Biochemist: The target is a WhiB family transcriptional regulator from Streptomyces uncialis: MHLDTSRAACRALTAPDLWYSEPTTGDAKAVCDACPIRRACAEYALAHDEPHGVWGGLTVRERRRILDPDTDHYLDRGGRIRRPCGSFGALLTHRSRGETCARCEATQQQRIEQQRRQAAARRAARQTGAQAPAIAA

The starting nanobody, numbered sequentially along the chain: QVQLVESGGGLVQPGRSLRLSCAASGYIVIFYPMAWYRQAPGKQRELVASIYRGTSLTYADSVKGRFTISRDNGKNTVYLQMNSLKPEDTAVYYCNVGDGDYWGQGTQVTVSS

Modelled complex:
Amino acid sequence: MHLDTSRAACRALTAPDLWYSEPTTGDAKAVCDACPIRRACAEYALAHDEPHGVWGGLTVRERRRILDPDTDHYLDRGGRIRRPCGSFGALLTHRSRGETCARCEATQQQRIEQQRRQAAARRAARQTGAQAPAIAA
Amino acid sequence: QVQLVESGGGLVQPGRSLRLSCAASGYIVIFYPMAWYRQAPGKQRELVASIYRGTSLTYADSVKGRFTISRDNGKNTVYLQMNSLKPEDTAVYYCNVGDGDYWGQGTQVTVSS
Repeated sequence: MHLDTSRAACRALTAPDLWYSEPTTGDAKAVCDACPIRRACAEYALAHDEPHGVWGGLTVRERRRILDPDTDHYLDRGGRIRRPCGSFGALLTHRSRGETCARCEATQQQRIEQQRRQAAARRAARQTGAQAPAIAA
Repeated sequence: QVQLVESGGGLVQPGRSLRLSCAASGYIVIFYPMAWYRQAPGKQRELVASIYRGTSLTYADSVKGRFTISRDNGKNTVYLQMNSLKPEDTAVYYCNVGDGDYWGQGTQVTVSS
């Protein structure tokens, strides 16, 4: 894979150490957020297992999570780190970014429906004077 | 330039097989969750199968045991092997990268006698 860095946003700055120091990774990520080659830069660092620095807005820790087979982090279509869809945390992330995700919305609808069934069962049990039946194993 | 191109659809008789392909340019597919969705006329698009890291596989209940998602990292391509096809599998099938909301033209699969 070839990475063309001629349009990299970080080349315009005079403080390259921002990308390689833990206290300044937030500042580096902010510059990368506006970078026209950000996703390609992130993929390059992942493909080469770059051991240092912020690449494409991803810290070393974030890249390790994406590469670690024991975690479930991944890149979304825009090259940003995410948790797998189908969780409430992923849904909140989608909504905070103005995104629509059918998988996450369907999971939320299933949870809402389950809560409605549980509430109806509790109401029915109170109306008959009996406790709600235990869920069978 | 980034493009996902679906292919391999067609008209087949029930019980037959098809293999769909999704060629990705501008994405290194191993770093993204990849998925197949389908949409039948008048219905909402639904997840068919997804793959992440080769070990995180998900299938819709209606296709389990019949469909297999896989990928070839050397060809940067994702596949859907569809066996024992049924008329209810008739739909346009779409490839998806990174759980995005981008949808191309897809590939038509029609299962009919």

Structural biologist: None of these binders has been made or tested; the structures and binding effects are all predictions.

Biochemist: Is the predicted effect of Asp99→Tyr on affinity positive, negative, or null?

Structural biologist: Positive. In CDR3, the aspartate touches target Cys85 and forms a salt bridge with Arg103. Tyrosine instead lies against target Tyr74, His94, Glu99 and Cys101, and that broad ring contact probably outweighs the lost charge pair. The mutation enters the parent sequence, our best design so far.

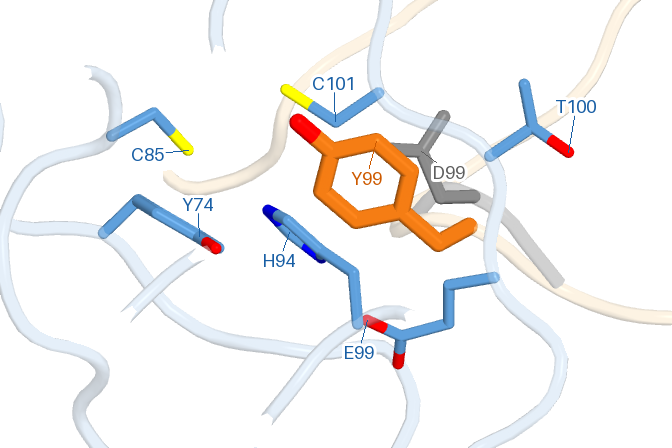
Asp99→Tyr near target Tyr74, His94, Glu99 and Cys101, with the old side chain gray, the new one orange and target residues blue. Each close-up shows one of several predicted models, with close polar atoms joined by dashes; the text follows the consensus of the predictions, so the two can differ.

Biochemist: How do you expect Tyr27→Ser + Gly100→Asp to affect affinity?

Structural biologist: No discernible effect is predicted. Tyr27, in CDR1, rests against target Arg39 and Arg77 and hydrogen-bonds to the Arg77 backbone; serine only grazes target Met1 and Ala47. The binder shifts, and its new CDR3 aspartate forms a salt bridge with Arg77. Gains and losses may cancel, and the parent stays.

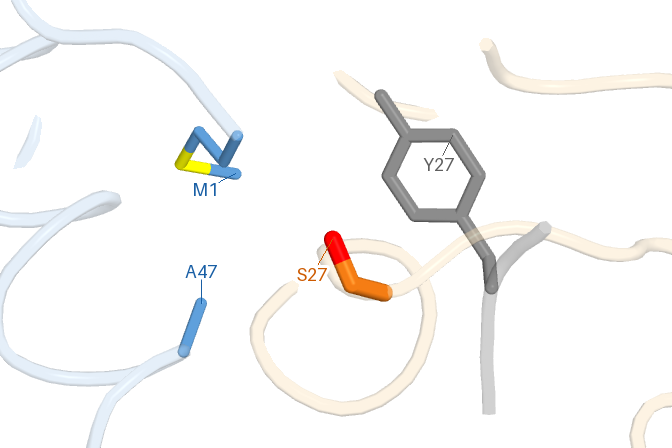
Tyr27→Ser with target Met1 and Ala47, the old binder overlaid on the new pose.

Biochemist: Does Tyr27→His make the modelled binder stickier?

Structural biologist: No, it is predicted to be about equally sticky, so it is not kept. Histidine gives up both target arginines and just brushes Ala47. As the binder moves, its Phe31 gains target Ile66 and Leu67, and its Tyr32 hydrogen-bonds to Arg39. Tyr27 seems replaceable, perhaps because its neighbors compensate.

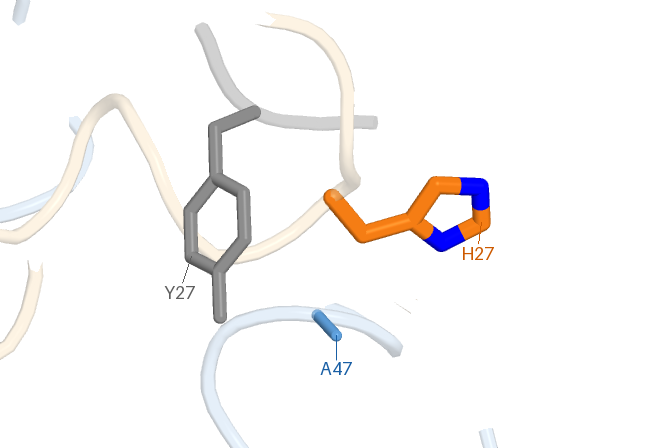
Tyr27→His with target Ala47, the old binder overlaid on the new pose.

Biochemist: Would one expect Gly54→Asn + Gly98→Ser to bind less well than the parent sequence?

Structural biologist: No, better binding is predicted, and both carry forward. In CDR3, Gly98 makes a backbone hydrogen bond with target Arg77. Serine instead meets target Tyr74 and Asp76 and hydrogen-bonds to the Leu75 backbone, along an exposed strand suited to a small hydroxyl. Position 54, in CDR2, has no lasting contact either way, but the credit cannot be divided.

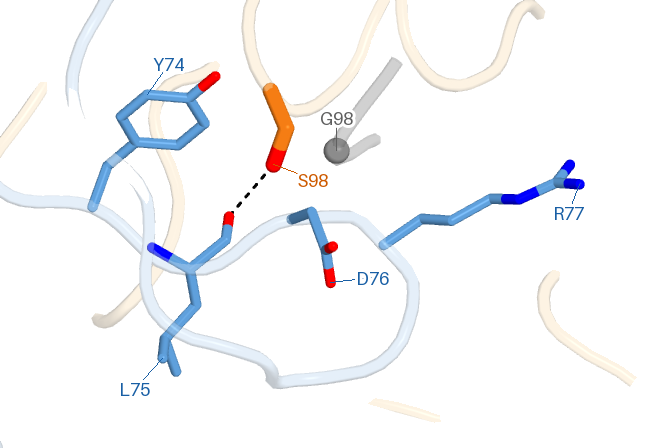
Gly98→Ser beside target Tyr74, Leu75, Asp76 and Arg77.

Biochemist: Would ordering Thr58→Asp give me a better predicted binder?

Structural biologist: No, a worse one, so the threonine stays. Neither residue keeps contact with the target from this CDR2 position. The binder shifts and its Ile28 loses target Met1 and Glu43, but the contacts don't explain why.

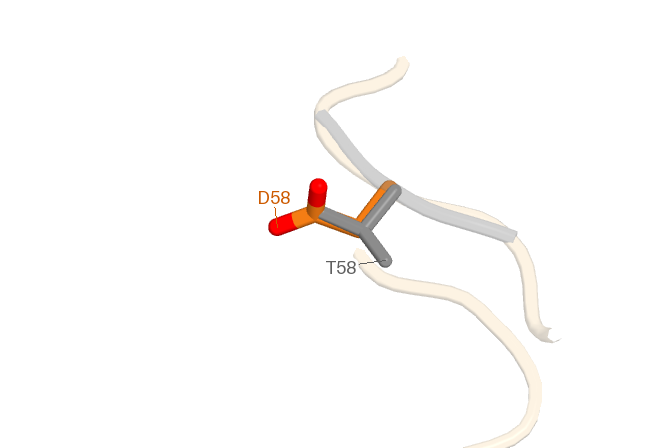
Thr58→Asp, with no target residue close enough to draw.

Biochemist: Is the computed effect of Tyr52→Thr positive, negative, or null?

Structural biologist: Positive, and it joins the parent. This CDR2 tyrosine leans on target Tyr74 and hydrogen-bonds to the His73 backbone; threonine bonds to Asp72 instead. Binder Phe31 also regains its backbone pairing with target Leu75. A short polar side chain may fit this acidic target loop better.

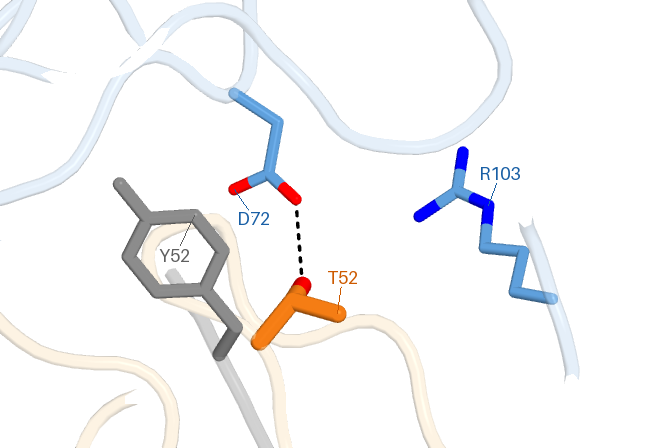
Tyr52→Thr with target Asp72 and Arg103.

Biochemist: Evaluate Tyr32→Leu + Tyr99→His.

Structural biologist: Predicted affinity decreases sharply, and the pair is dropped. No reliable binding arrangement emerges, so the new contacts are unknown. In the parent, CDR1's Tyr32 hydrogen-bonds to target Glu43 and touches Leu75 and Asp76, while Tyr99 covers the patch around target His94. Leucine lacks the hydroxyl and histidine has a smaller ring; either could matter.

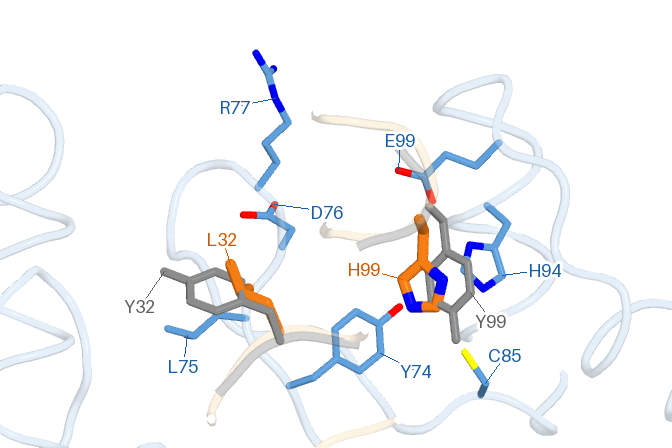
Tyr32→Leu + Tyr99→His overlaid on the earlier pose, near target Tyr74, Leu75, Asp76 and His94.

Biochemist: Is Pro33→Asp + Arg53→Lys expected to make it stickier?

Structural biologist: No, it is predicted to be far less sticky; neither is kept. Aspartate touches target Tyr74 just as the CDR1 proline does, though it is charged and less rigid. In CDR2, lysine retains arginine's hydrogen bonds to the backbone of target Ile66, Asp68, Thr71 and His73. However, binder residues 52 and 54 lose their bonds to target Asp72, which may contribute.

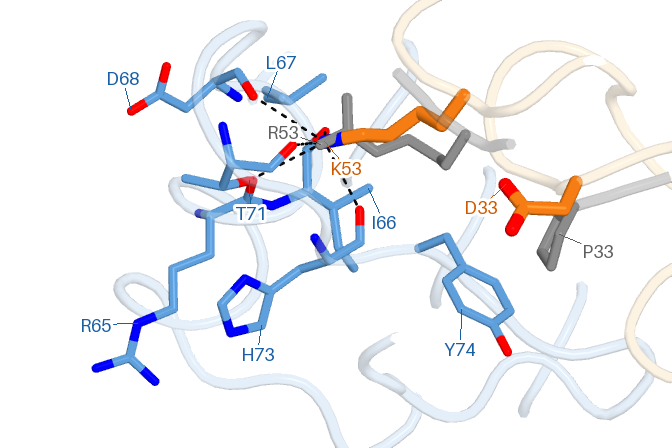
Pro33→Asp + Arg53→Lys with target Ile66, Asp68, Thr71, His73 and Tyr74.

Biochemist: Is Tyr27→Phe + Tyr99→Trp predicted to bind less well than the parent?

Structural biologist: Yes, weaker binding is predicted, so the parent stands. Phe27 loses target Arg77 and only skims Arg39 and Glu43. Trp99 gains target Asp76 but gives up Cys85 and Cys101, while binder Ser98 loses Asp76 and its bond to Leu75. The larger ring may crowd the serine, though this pair cannot establish that.

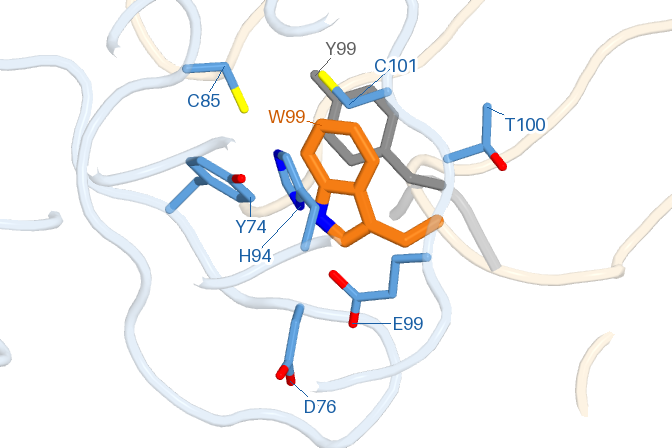
Tyr99→Trp among target Tyr74, Asp76, His94 and Glu99.

Biochemist: With Thr52 now in place, would ordering Thr58→Asp give me a better predicted binder?

Structural biologist: No, a much worse one by prediction, and it is set aside. Position 58 still has no stable contact, yet the binder moves and its Gly26 and Tyr27 lose target Arg39. Whatever the aspartate does appears indirect.

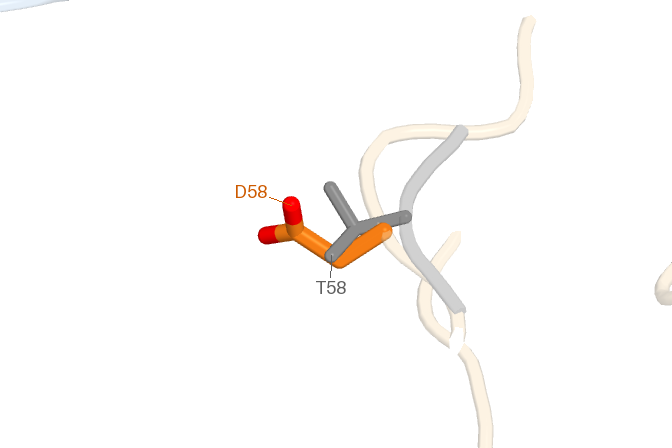
Thr58→Asp with the old binder overlaid on the new pose and no target residue near enough to show.

Biochemist: Is the predicted effect of Tyr27→Glu + Arg53→Phe positive, negative, or null?

Structural biologist: Strongly negative, with no dependable model of the complex, so both are discarded. Glutamate replaces the ring beside target Arg39 and Arg77. Phenylalanine cannot donate the hydrogen bonds Arg53 makes to the backbone from target Ile66 to His73. I suspect that loss, but the mutations aren't separated.

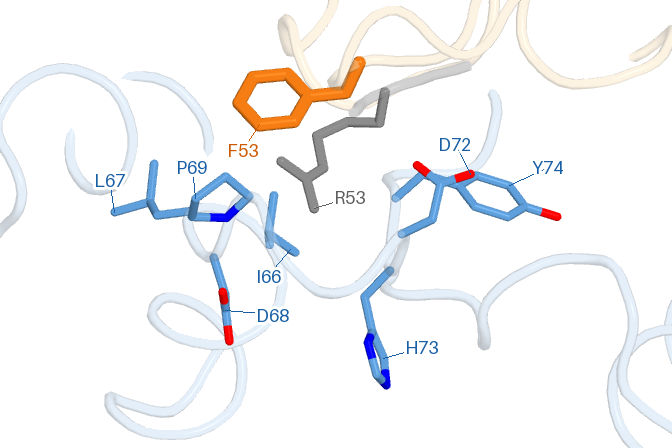
Arg53→Phe overlaid on the earlier pose, near target Ile66, Asp68, Asp72 and His73.

Biochemist: Evaluate the predicted effect of Thr52→Ile on affinity.

Structural biologist: Computed affinity decreases greatly, so Thr52 remains. Isoleucine touches target Tyr74 but has no hydroxyl for Asp72, and neighboring binder Arg53 loses its bonds to Asp72 and His73. Both side chains branch close to the backbone, so the polar group is probably what counts, though extra bulk may also hurt.

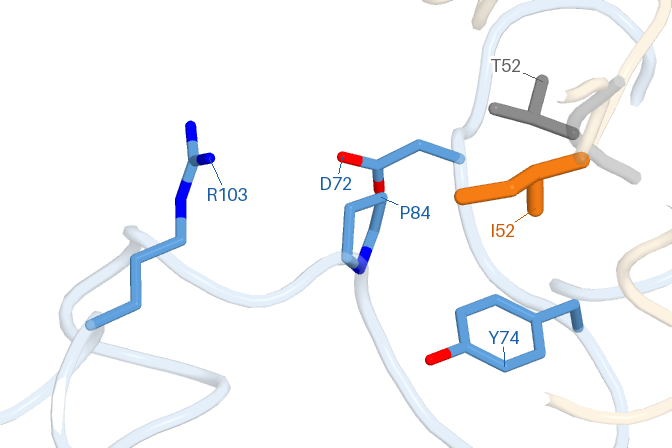
Thr52→Ile with target Asp72, Tyr74, Pro84 and Arg103.

Biochemist: Does Thr52→Tyr + Tyr99→Asp make it stickier in the models?

Structural biologist: No, it is modelled as much less sticky, and the parent is unchanged. Tyr52 trades target Asp72 for His73 and Tyr74. Asp99 abandons the patch around target His94 without recovering its original salt bridge. This agrees with the earlier gains from the opposite mutations, each made alone.

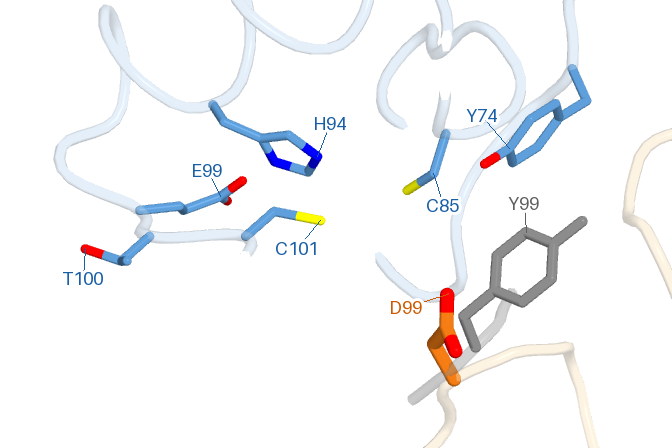
Tyr99→Asp near target Tyr74, Cys85, His94, Glu99 and Cys101.

Biochemist: Would you expect Ile28→Leu + Arg53→Lys to bind less well than the parent?

Structural biologist: Yes, far weaker binding is predicted; neither carries forward. In CDR1, leucine preserves isoleucine's contacts with target Met1 and Glu43. Lysine still bonds to the target backbone, but loses arginine's snug contact with Ile66 and Tyr74, and binder Thr52 again releases Asp72. Arginine's flat, branched tip may organize this region better, although lysine never appears alone.

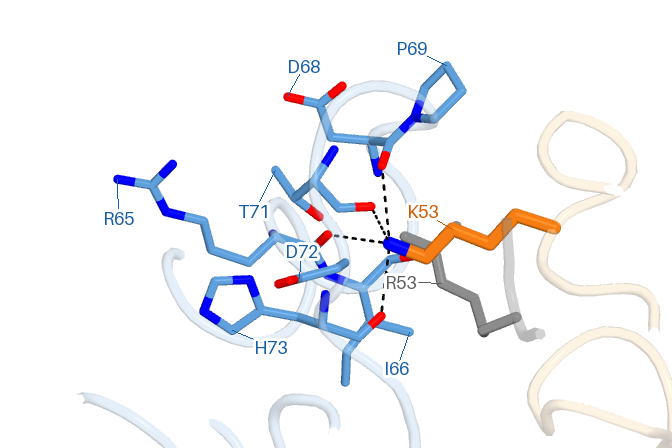
Arg53→Lys with target Arg65, Ile66, Asp68, Thr71 and His73.

Biochemist: Would ordering Ser56→Arg be expected to give me a better binder?

Structural biologist: No, it is predicted to be far worse, so Ser56 stays. Neither side chain holds a target contact from this CDR2 position, but binder Thr52, Arg53 and Asn54 all lose hydrogen bonds to target Asp72. The long, charged side chain may unsettle their loop.

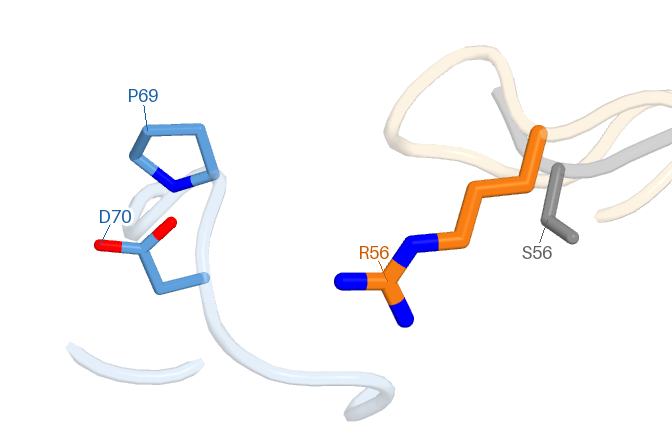
Ser56→Arg near target Pro69 and Asp70.

Biochemist: Is the modelled effect of Phe31→Tyr positive, negative, or null?

Structural biologist: Negative, so we keep Phe31. This CDR1 ring nestles against target Leu46, Ala47 and Leu75. Tyrosine retains the leucines and the backbone pairing with Leu75, but hydrogen-bonds to the Ala47 backbone instead of resting against that residue. Placing a hydroxyl in this greasy spot probably costs more than the bond repays.

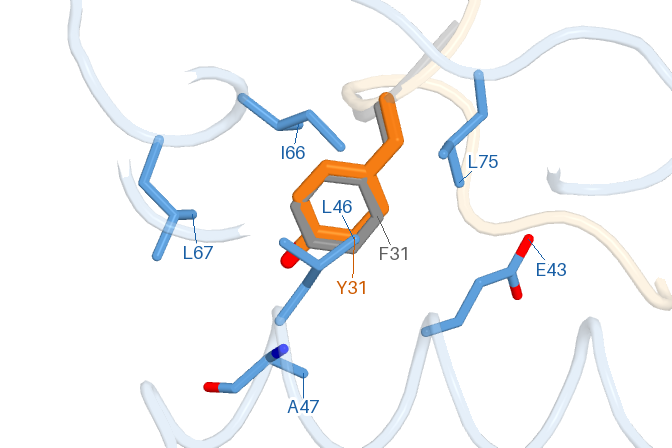
Phe31→Tyr among target Leu46, Ala47, Ile66, Leu67 and Leu75.

Biochemist: Evaluate Gly26→Asn + Tyr102→Ile.

Structural biologist: Predicted affinity falls steeply, and both are left out. Gly26, in CDR1, hydrogen-bonds through its backbone to target Arg39, and Tyr102, in CDR3, lightly touches Arg77. Neither replacement keeps a contact, and binder Ile28 loses its backbone bond to target Glu43. CDR1 may need glycine's flexibility, but either mutation could be responsible.

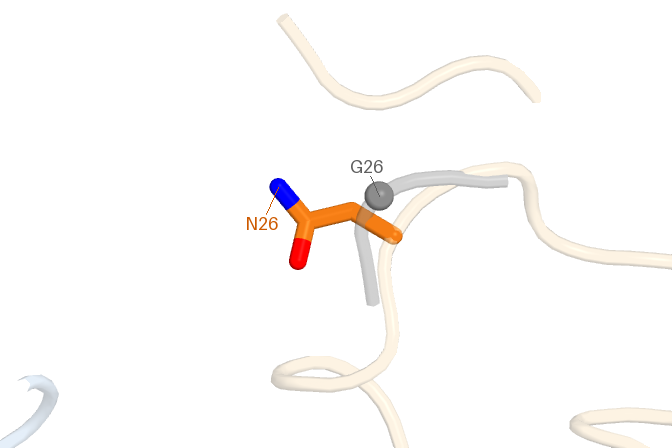
Gly26→Asn, with no target residue close enough to draw.

Biochemist: Is Tyr27→Phe + Ile30→Arg predicted to make it stickier?

Structural biologist: Yes, it is modelled as stickier, and both are kept. Phe27 again gives up target Arg77 and only skims Arg39 and Glu43. Also in CDR1, Arg30 grazes target Ala47, where isoleucine has no regular contact. Binder Val2 now meets Arg77, and Tyr32 takes over from Gly26 in bonding to Arg39. The gain may come from this rearrangement; neither mutation can claim it alone.

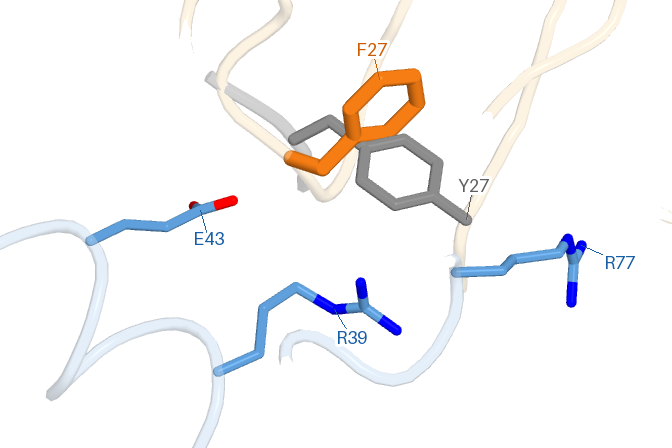
Tyr27→Phe with target Arg39, Glu43 and Arg77.

Biochemist: Which design is best overall?

Structural biologist: That last one, with Tyr27→Phe + Ile30→Arg + Tyr52→Thr + Gly54→Asn + Gly98→Ser + Asp99→Tyr. It is predicted to bind far better than the start, with a confidently modelled interface: QVQLVESGGGLVQPGRSLRLSCAASGFIVRFYPMAWYRQAPGKQRELVASITRNTSLTYADSVKGRFTISRDNGKNTVYLQMNSLKPEDTAVYYCNVSYGDYWGQGTQVTVSS

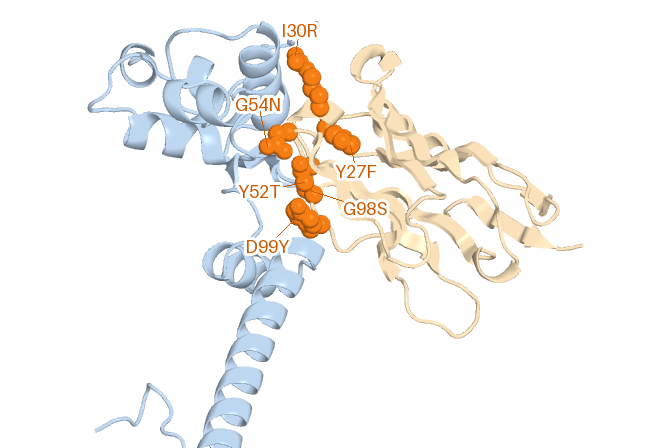
The final complex, with the target pale blue, the binder pale orange and the mutated side chains as orange spheres.

Biochemist: What does this target want from a binder?

Structural biologist: In CDR1, the predictions favor a nonpolar ring, Phe31, against target Leu46, Ala47 and Leu75, and retain Tyr32 for hydrogen bonds to target Arg39 and Glu43. Binder position 27 is more forgiving. In CDR2, they favor small, polar Thr52 for target Asp72, with Arg53 and Asn54 bonding to the nearby target backbone. In CDR3, they favor Ser98 along the target's Leu75 strand and Tyr99 across its Tyr74, His94 and Cys101. The evidence for binder positions 32, 53, 54 and 98 comes only from paired mutations.

They disfavor an added hydroxyl at binder position 31, larger side chains at 52 and aspartate at 99, and every variant lacking Arg53 fares badly. They also warn against Arg56 and Asp58, which weaken predicted binding without any lasting contact with the target.